# An antibody Fv against a bacterial acetyltransferase

The target is an NH2-acetyltransferase from the Terrabacteria group. Its site combines strand and helix surfaces with neighbouring loops, mixing nonpolar and charged side chains.

Target sequence: MTQDAQVINNEAKNRYEIRLNGQVVGRADYQLEGDTLIFTHTEVEEGHEGQGLGSELVGVALDDARTQGLQVVPACPFVAAFIREHPEYADLVPQEGEGGF

The binder is an antibody Fv, and its starting form serves as the first lead.

Starting sequences: VH: QVQLVESGGGVVRPGRSLRLSCAASGFTFRYYQMNWVRQAPGKGLEWVAYIMAGGGEKYYRDSVKGRFTISRDDSKNTLYLQMNSLRTEDTAVYYCARFGFPVEGEDGPIELDPVWGLGTTVTVSS VL: DIVMTQSPLSLSVTPGEPASISCRSSQSVQDFDGLSLLDWYLQKPGHSPQLLIYLASDRASGVPDRFSGSGSGTEYTLKISRVEAEDVGVYYCMQTHHDRYTFGQGTKLEIK

In silico complex, binder last:
Amino acid sequence: MTQDAQVINNEAKNRYEIRLNGQVVGRADYQLEGDTLIFTHTEVEEGHEGQGLGSELVGVALDDARTQGLQVVPACPFVAAFIREHPEYADLVPQEGEGGF
Amino acid sequence: QVQLVESGGGVVRPGRSLRLSCAASGFTFRYYQMNWVRQAPGKGLEWVAYIMAGGGEKYYRDSVKGRFTISRDDSKNTLYLQMNSLRTEDTAVYYCARFGFPVEGEDGPIELDPVWGLGTTVTVSS
Amino acid sequence: DIVMTQSPLSLSVTPGEPASISCRSSQSVQDFDGLSLLDWYLQKPGHSPQLLIYLASDRASGVPDRFSGSGSGTEYTLKISRVEAEDVGVYYCMQTHHDRYTFGQGTKLEIK
């Protein structure tokens, strides 16, 4: 079942999705502002928790942001915690501004 | 300096309206979810509403849903709370707030400190 | 809405002694990956609230290590290993996991 997991960027809905067998089972919502991708909410559907799907979703989304030359604002607790645990993504976070980005 | 400044409070009779404003400075306002929190005299903190970055999603506590509208104008770095059909139980100090948590940056941790205003007082009495 | 219940609602503590405040939620405040979206605030008299602990256990910048948080699921605890005069105020837990955020009722801490 998990070997069919696929992460896509659904630009029409402003979200990355993780899908199993074509069914959306998690999402990372964003707002794109210029060259900055603001993550606002991350969710994995009931019944799919604890399988690492959220981490896979966000990891692929951040890799994709890097490929596109985008900065990332982790305005959601899950993405912020993910970057703390995976500091290789910390360079995507804007460095300017006191008390924030 | 990161700052939130509320305004628009006052004394009104039940059934009337007020519009609160919150002017933000010292950070990139459009990036953040923004909140209103209130505190009745001698009582605890009570979350009222939040609005997501981009302004698309809005959430309200049940007791204000349908009467209050949260909005934002990112071009003016300003958060709003339109309060209609005010009741005596809406009497409180209203705080504008950006909630926060630490974020890891390239040169080490970036502290995303929460920011709270000093509040604006709304009194609803007959 | 998720109800957040704090206990006790007030404490009177001799300086240098420990204090412990509990917070129970009516539903889990852990996300799909086990992250506890539970924060602790202190509101000192005459001030806006200040963050002490985020994500149940992580101290905010500048918060002394005598403050610690723990817990999971529906049960969370804030501990102060040695209370000081500057710790006076009202402590709140707050959950941000569900669509509508909620604070606990507050716990007032006073010095004996």
């Amino acid at each position: 079942m998990t070997q069919d997991a696929q992460v896509i960027n659904n630009e029409a809905k402003n979200r990355y999705e993780i899908r199993l067998n074509g069914q959306v089972v998690g999402r990372a919502d964003y707002q794109l502002e210029g060259d900055t991708l603001i993550f606002t909410h991350t969710e994995v559907e009931e019944g799919h928790e604890g399988q690492g799907l959220g981490s896979e979703l966000v990891g692929v989304a951040l890799d994709d942001a890097r490929t596109q030359g985008l900065q990332v604002v982790p305005a959601c607790p899950f993405v912020a915690a993910f970057i703390r645990e995976h500091p290789e993504y910390a360079d995507l976070v804007p460095q300017e501004g006191e008390g924030g980005f | 300096q990161v700052q939130l400044v509320e305004s628009g409070g006052g004394v009104v009779r039940p059934g009337r309206s007020l519009r609160l404003s919150c002017a933000a400075s010292g950070f990139t306002f459009r990036y953040y979810q923004m909140n209103w929190v209130r505190q009745a005299p001698g009582k605890g903190l009570e979350w009222v509403a939040y609005i997501m970055a981009g302004g698309g999603e809005k959430y309200y506590r049940d007791s204000v849903k349908g009467r209050f509208t949260i909005s934002r104008d990112d071009s003016k770095n300003t958060l709003y709370l339109q309060m209609n059909s005010l009741r005596t139980e809406d009497t409180a100090v209203y705080y504008c707030a950006r909630f926060g948590f630490p974020v890891e940056g390239e040169d080490g941790p970036i502290e995303l400190d929460p920011v709270w205003g000093l509040g604006t007082t709304v009194t609803v009495s007959s | 809405d998720i109800v957040m219940t704090q206990s006790p609602l007030s404490l009177s503590v001799t300086p240098g002694e420990p204090a412990s405040i509990s917070c129970r939620s009516s539903q889990s405040v852990q996300d799909f990956d086990g992250l506890s979206l539970l924060d602790w605030y202190l509101q000192k008299p005459g001030h806006s609230p200040q963050l002490l602990i985020y994500l149940a256990s992580d101290r905010a910048s500048g918060v002394p290590d005598r403050f610690s948080g723990s817990g999971s699921g529906t049960e969370y605890t804030l501990k102060i290993s040695r209370v000081e005069a500057e710790d006076v105020g009202v402590y709140y837990c707050m959950q941000t996991h569900h669509d509508r955020y909620t604070f606990g009722q507050g716990t007032k801490l006073e010095i004996k």

Binder residues carry H: for the heavy chain or L: for the light chain, and unprefixed residues belong to the target. Numbering runs sequentially along each chain, without an antibody numbering scheme. All structures and outcomes here are computed predictions, untested by experiment.

## Step 1: L:Phe32→Ile

L:Phe32→Ile is predicted to hurt binding severely. In CDR-L1, the phenylalanine nestles among Thr42, Glu43, Val44, Glu49, Gly54 and Phe78, and makes a main-chain hydrogen bond with Gly50. The variant has no reliable placement on the target, suggesting that a branched aliphatic group cannot replace the broad ring. The starting design stays.

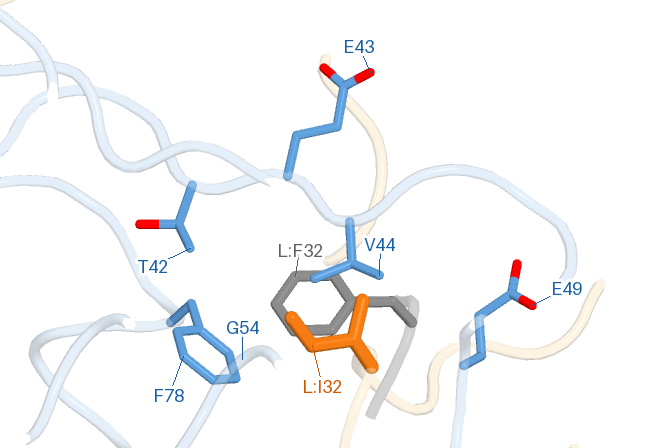
L:Phe32→Ile, with the old side chain gray, the new one orange, and target residues including Val44, Glu49 and Phe78 blue. The close-ups each come from a single predicted structure, whose polar contacts are dashed; the text goes by what most predictions agree on, which may be fewer bonds.

## Step 2: H:Asp107→Asn/L:Phe32→Leu

Swapping in H:Asp107→Asn/L:Phe32→Leu is expected to leave a far weaker binder. H:Asp107 has no lasting target contact, and the variant's pose is uncertain. Losing the L:Phe32 ring is again the likelier cause, although the paired mutation prevents a firm assignment. Neither is kept.

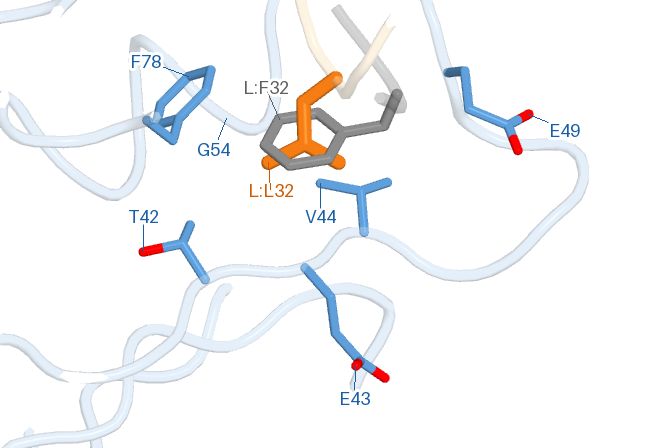
L:Phe32→Leu beside Thr42, Val44, Glu49 and Phe78.

## Step 3: H:Phe101→Trp

Introduced into this binder, H:Phe101→Trp is roughly neutral for predicted binding. This CDR-H3 phenylalanine rests on Cys76, Pro77 and Ala80, while tryptophan retains Cys76 and Pro77. The larger ring seems tolerated without benefit, and the current lead stands.

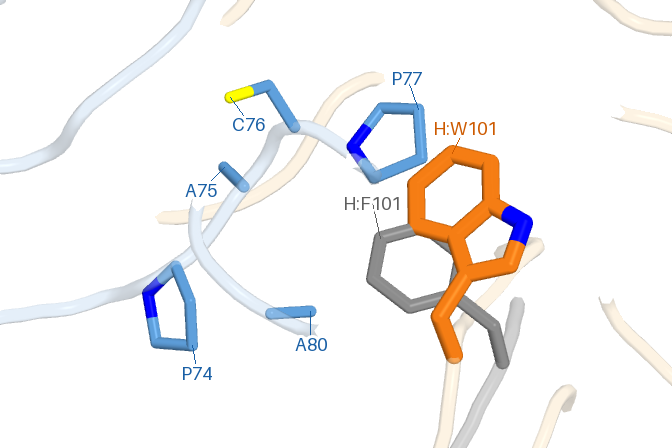
H:Phe101→Trp beside Cys76, Pro77 and Ala80.

## Step 4: H:Thr28→Gln/L:Leu37→Asn

Modelling H:Thr28→Gln/L:Leu37→Asn gives greatly impaired binding. The threonine hydrogen-bonds to the backbone of target Phe101, and the leucine lies against Pro77. No dependable complex emerges for the variant. Either lengthening the hydrogen-bonding side chain or placing an amide against proline could be responsible, and both are dropped.

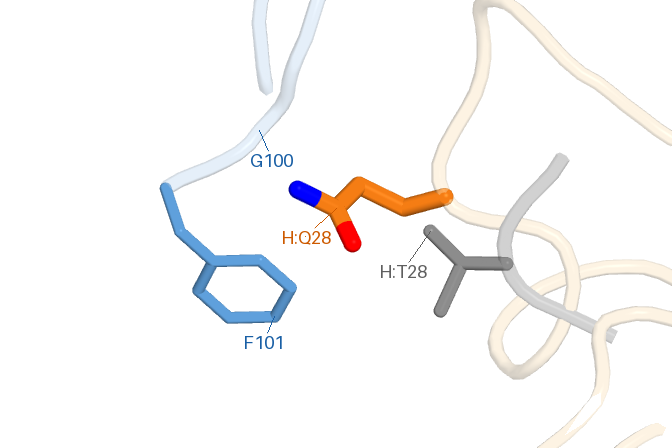
H:Thr28→Gln beside target Gly100 and Phe101.

## Step 5: H:Glu104→Lys

Computationally, the binder carrying H:Glu104→Lys binds comparably to the current lead. Glutamate leans on Ile83 and Arg84, whereas lysine only grazes Ala90. Meanwhile H:Leu112 meets Pro74 and L:Tyr54 hydrogen-bonds to Arg84, perhaps offsetting the loss. Glutamate is retained.

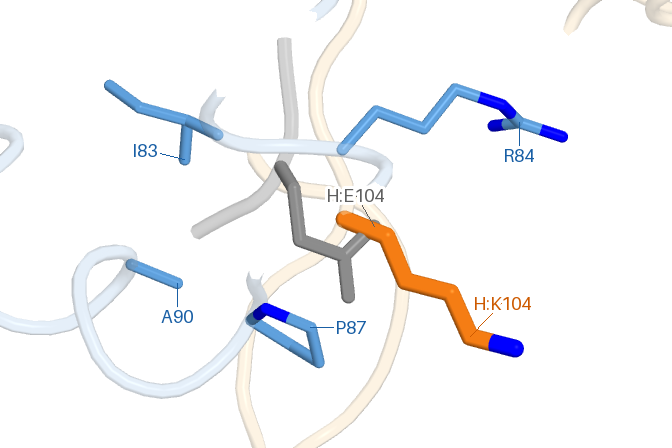
H:Glu104→Lys with Ile83, Arg84 and Ala90.

## Step 6: H:Met52→Glu/H:Phe99→Glu

The expectation is that H:Met52→Glu/H:Phe99→Glu strengthens binding. H:52, in CDR-H2, contacts Thr40 before and after, and H:99 makes no persistent contact in either form. H:Phe101 loses Ala80. These contacts do not explain the gain, and neither glutamate can be credited alone. Both enter the current lead.

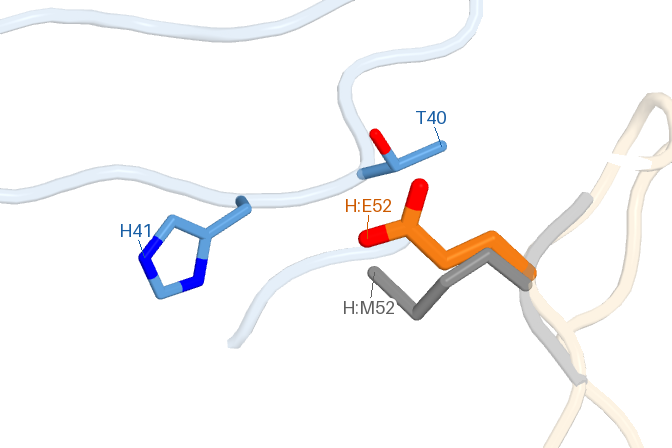
H:Met52→Glu beside Thr40 and His41.

## Step 7: H:Tyr31→Leu/L:Asp33→Glu

When evaluated, H:Tyr31→Leu/L:Asp33→Glu hurts predicted binding badly. In CDR-H1, leucine keeps the tyrosine's contacts with Thr36, Ile38 and Val73 but misses Pro94 and target Phe101. L:Glu33 stays against Phe78 and adds a hydrogen bond to the Gly54 backbone.

Elsewhere, the H:Ala53 backbone gains a bond to Gln31, while H:Glu52 leaves Thr40 and H:Val103 leaves Pro74. The lost packing plausibly outweighs the new bonds, and the pair is discarded.

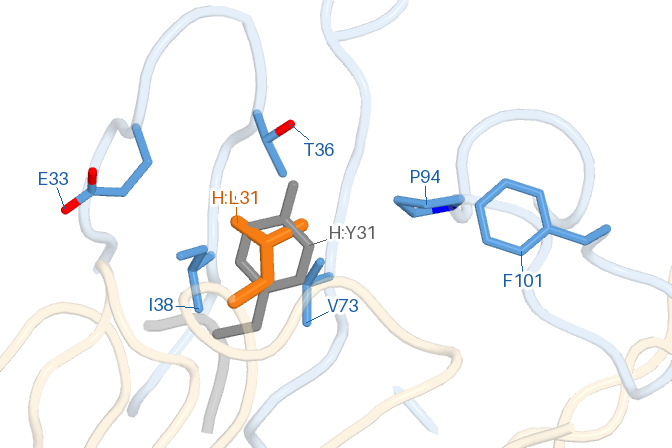
H:Tyr31→Leu among target Thr36, Ile38, Val73, Pro94 and Phe101.

## Step 8: H:Phe101→Pro

Substituting H:Phe101→Pro leaves a much weaker binder in the model. The phenylalanine touches Ala75 in the current lead, and the proline variant cannot be positioned with confidence. Proline removes the aromatic surface and restricts the backbone, which may distort CDR-H3. It is not adopted.

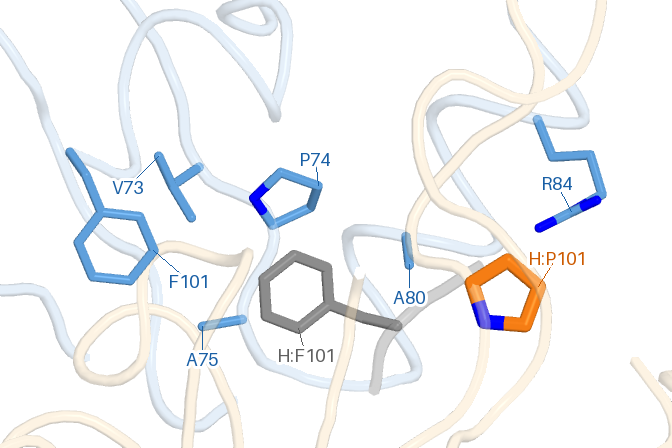
H:Phe101→Pro near Val73, Pro74 and Ala75.

## Step 9: H:Tyr32→Ser/L:Tyr54→Asp

In this binder, H:Tyr32→Ser/L:Tyr54→Asp is a large predicted setback. Serine gives up the tyrosine's contact with target Phe101. In the light-chain framework, aspartate turns a glancing contact with Arg84 into a salt bridge.

The binder also shifts: CDR-H3 loses contacts at Pro74 and Ala75, as H:Pro102 meets Ala80 and Ile83 and H:Val103 moves to Val93. The added charge pair apparently cannot compensate, and the current lead is unchanged.

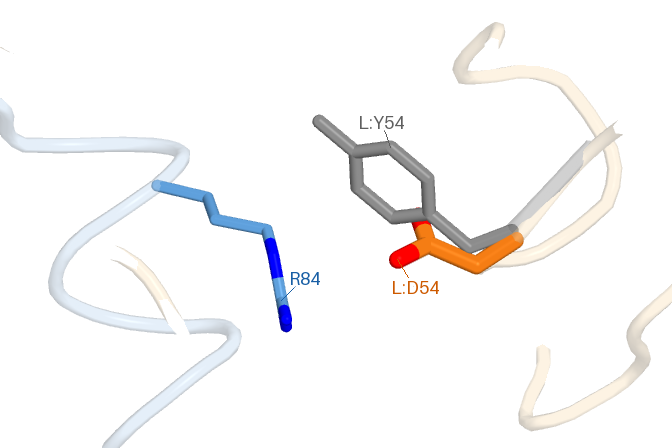
L:Tyr54→Asp beside Arg84, with the old binder superimposed on the new pose.

## Step 10: H:Phe101→Trp

The model's result for H:Phe101→Trp is improved binding. Phenylalanine rests against Ala75 and tryptophan merely brushes it, so the contacts offer no explanation. The same mutation is neutral in step 3, suggesting that its value depends on the glutamates now at H:52 and H:99. Tryptophan is carried forward.

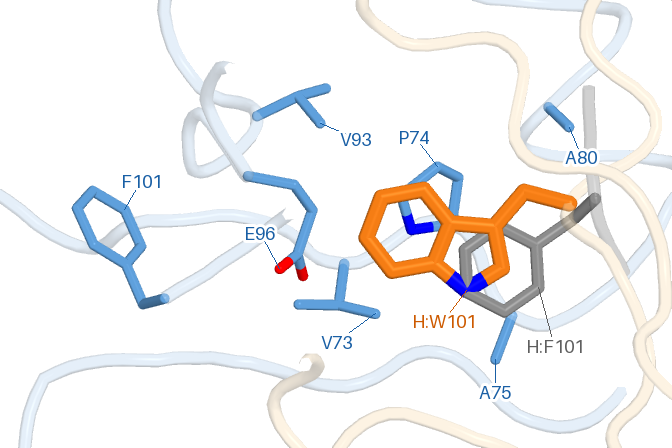
H:Phe101→Trp near Pro74, Ala75 and Ala80.

## Step 11: H:Tyr50→Phe/H:Val103→Ile

By computation, the binder with H:Tyr50→Phe/H:Val103→Ile compares favorably with the current lead. Valine touches Ala80, while isoleucine also reaches Pro74, Ile83 and Arg84. Neither ring at H:50 steadily contacts the target. Fuller nonpolar packing at H:103 may help, but this step cannot apportion the credit. Both join the current lead.

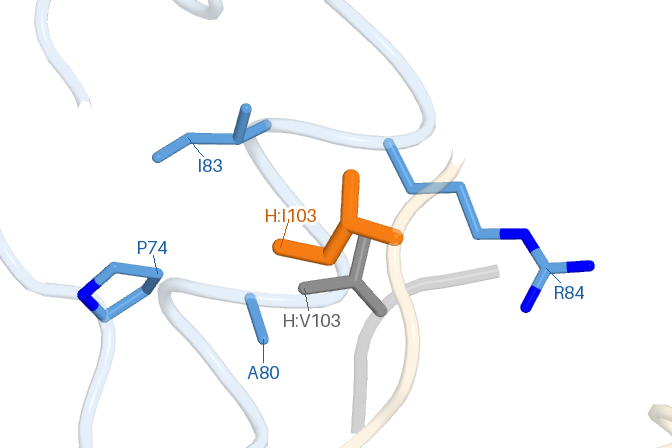
H:Val103→Ile among Pro74, Ala80, Ile83 and Arg84.

## Step 12: L:Asp31→Leu/L:Asp33→Gly

L:Asp31→Leu/L:Asp33→Gly is expected to weaken binding sharply. L:Asp31 skims Phe78 and L:Asp33 sits against it, but the variant yields no trustworthy pose. Because these aspartates flank L:Phe32, they may shape the loop that presents its ring. Both aspartates stay.

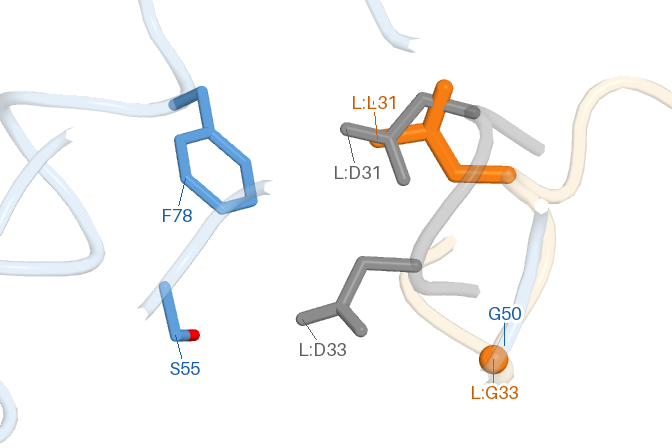
L:Asp31→Leu/L:Asp33→Gly near Gly50, Ser55 and Phe78, with the variant superimposed on the earlier pose.

## Step 13: H:Ile103→Val/L:Asp58→Tyr

Evaluation of H:Ile103→Val/L:Asp58→Tyr predicts serious harm to binding. Valine contacts Val93 in place of the isoleucine's patch, and tyrosine trades the Arg84 salt bridge for a hydrogen bond to Glu85.

As the binder repositions, H:Gln33 releases Thr40, and H:Trp101 moves from Cys76 to Val73, Pro74 and Val93. Lost packing, lost charge pairing or both may drive the change. The variant is set aside.

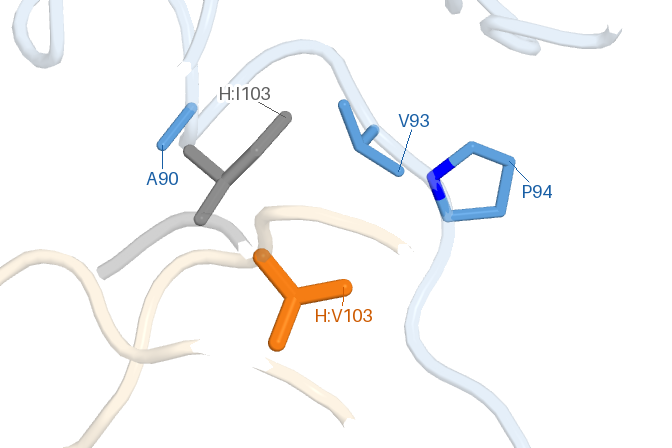
H:Ile103→Val near Ala90, Val93 and Pro94, with the old binder superimposed on the new pose.

## Step 14: H:Gln33→Leu/H:Ile103→Leu

Swapping in H:Gln33→Leu/H:Ile103→Leu is predicted to give a far weaker binder. The glutamine fits against Thr40 and Ala75 and hydrogen-bonds to their backbones. Leucine lacks the amide and holds no stable contact there.

H:Leu103 keeps Ile83 and Arg84 but exchanges Pro74 and Ala80 for Val93, while H:Leu112 gains Glu96. The missing hydrogen bonds are a plausible cost, though altered branching at H:103 may also matter. Neither mutation is kept.

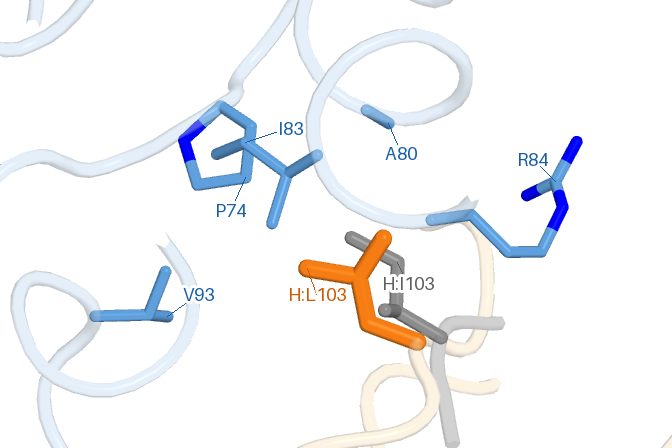
H:Ile103→Leu with Pro74, Ala80, Ile83, Arg84 and Val93.

## Step 15: H:Phe50→Tyr

Introduced alone, H:Phe50→Tyr is a setback for modelled binding. Neither residue persistently touches the target, yet H:Thr28 loses a hydrogen bond to Glu96. The reversion suggests that phenylalanine contributes to the gain in step 11, perhaps through loop positioning. Phenylalanine stays.

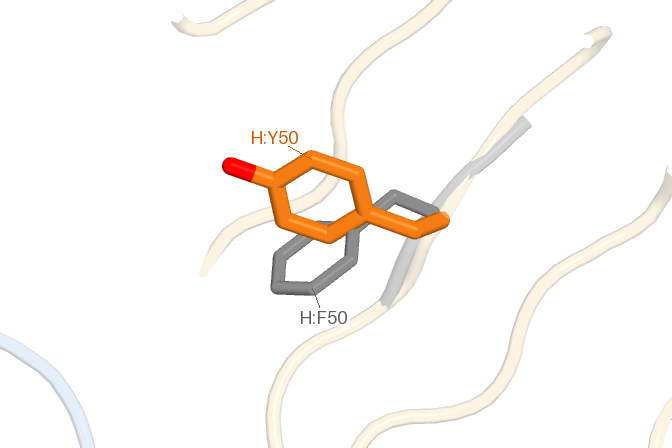
H:Phe50→Tyr, with no target residue near enough to be drawn.

## The resulting design

The best design carries H:Tyr50→Phe/H:Met52→Glu/H:Phe99→Glu/H:Phe101→Trp/H:Val103→Ile. It is predicted to bind far better than the start, with a confidently modelled interface.

Final sequences: VH: QVQLVESGGGVVRPGRSLRLSCAASGFTFRYYQMNWVRQAPGKGLEWVAFIEAGGGEKYYRDSVKGRFTISRDDSKNTLYLQMNSLRTEDTAVYYCAREGWPIEGEDGPIELDPVWGLGTTVTVSS VL: DIVMTQSPLSLSVTPGEPASISCRSSQSVQDFDGLSLLDWYLQKPGHSPQLLIYLASDRASGVPDRFSGSGSGTEYTLKISRVEAEDVGVYYCMQTHHDRYTFGQGTKLEIK

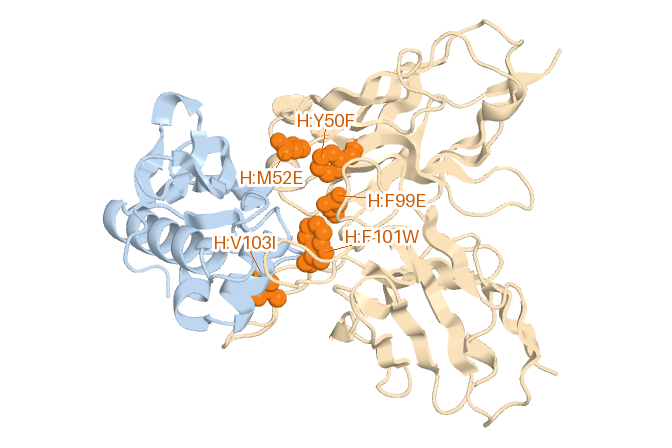
The final complex, with the target pale blue, the binder pale orange, and side chains that differ from the start as orange spheres.

## What this target asks of a binder

On the light chain, the predictions favor an aromatic L:Phe32 between the Thr42–Val44 strand and Phe78, with its flanking aspartates intact. The best design also keeps nonpolar L:Leu35 and L:Leu37 over Pro77, and acidic L:Asp58 opposite Arg84.

On the heavy chain, they favor tyrosines at H:31 and H:32, an amide at H:33 that bonds to target backbone, tryptophan at H:101 against Cys76 and Pro77, and isoleucine at H:103 between Pro74 and the Ala80–Arg84 helical surface. Much of this evidence comes from paired mutations. H:Phe50 helps without steady contact, and the glutamates at H:52 and H:99 are supported only together.

The predictions disfavor isoleucine or leucine at L:32, proline at H:101, and combinations that give up established packing, even when a new hydrogen bond or salt bridge appears in return.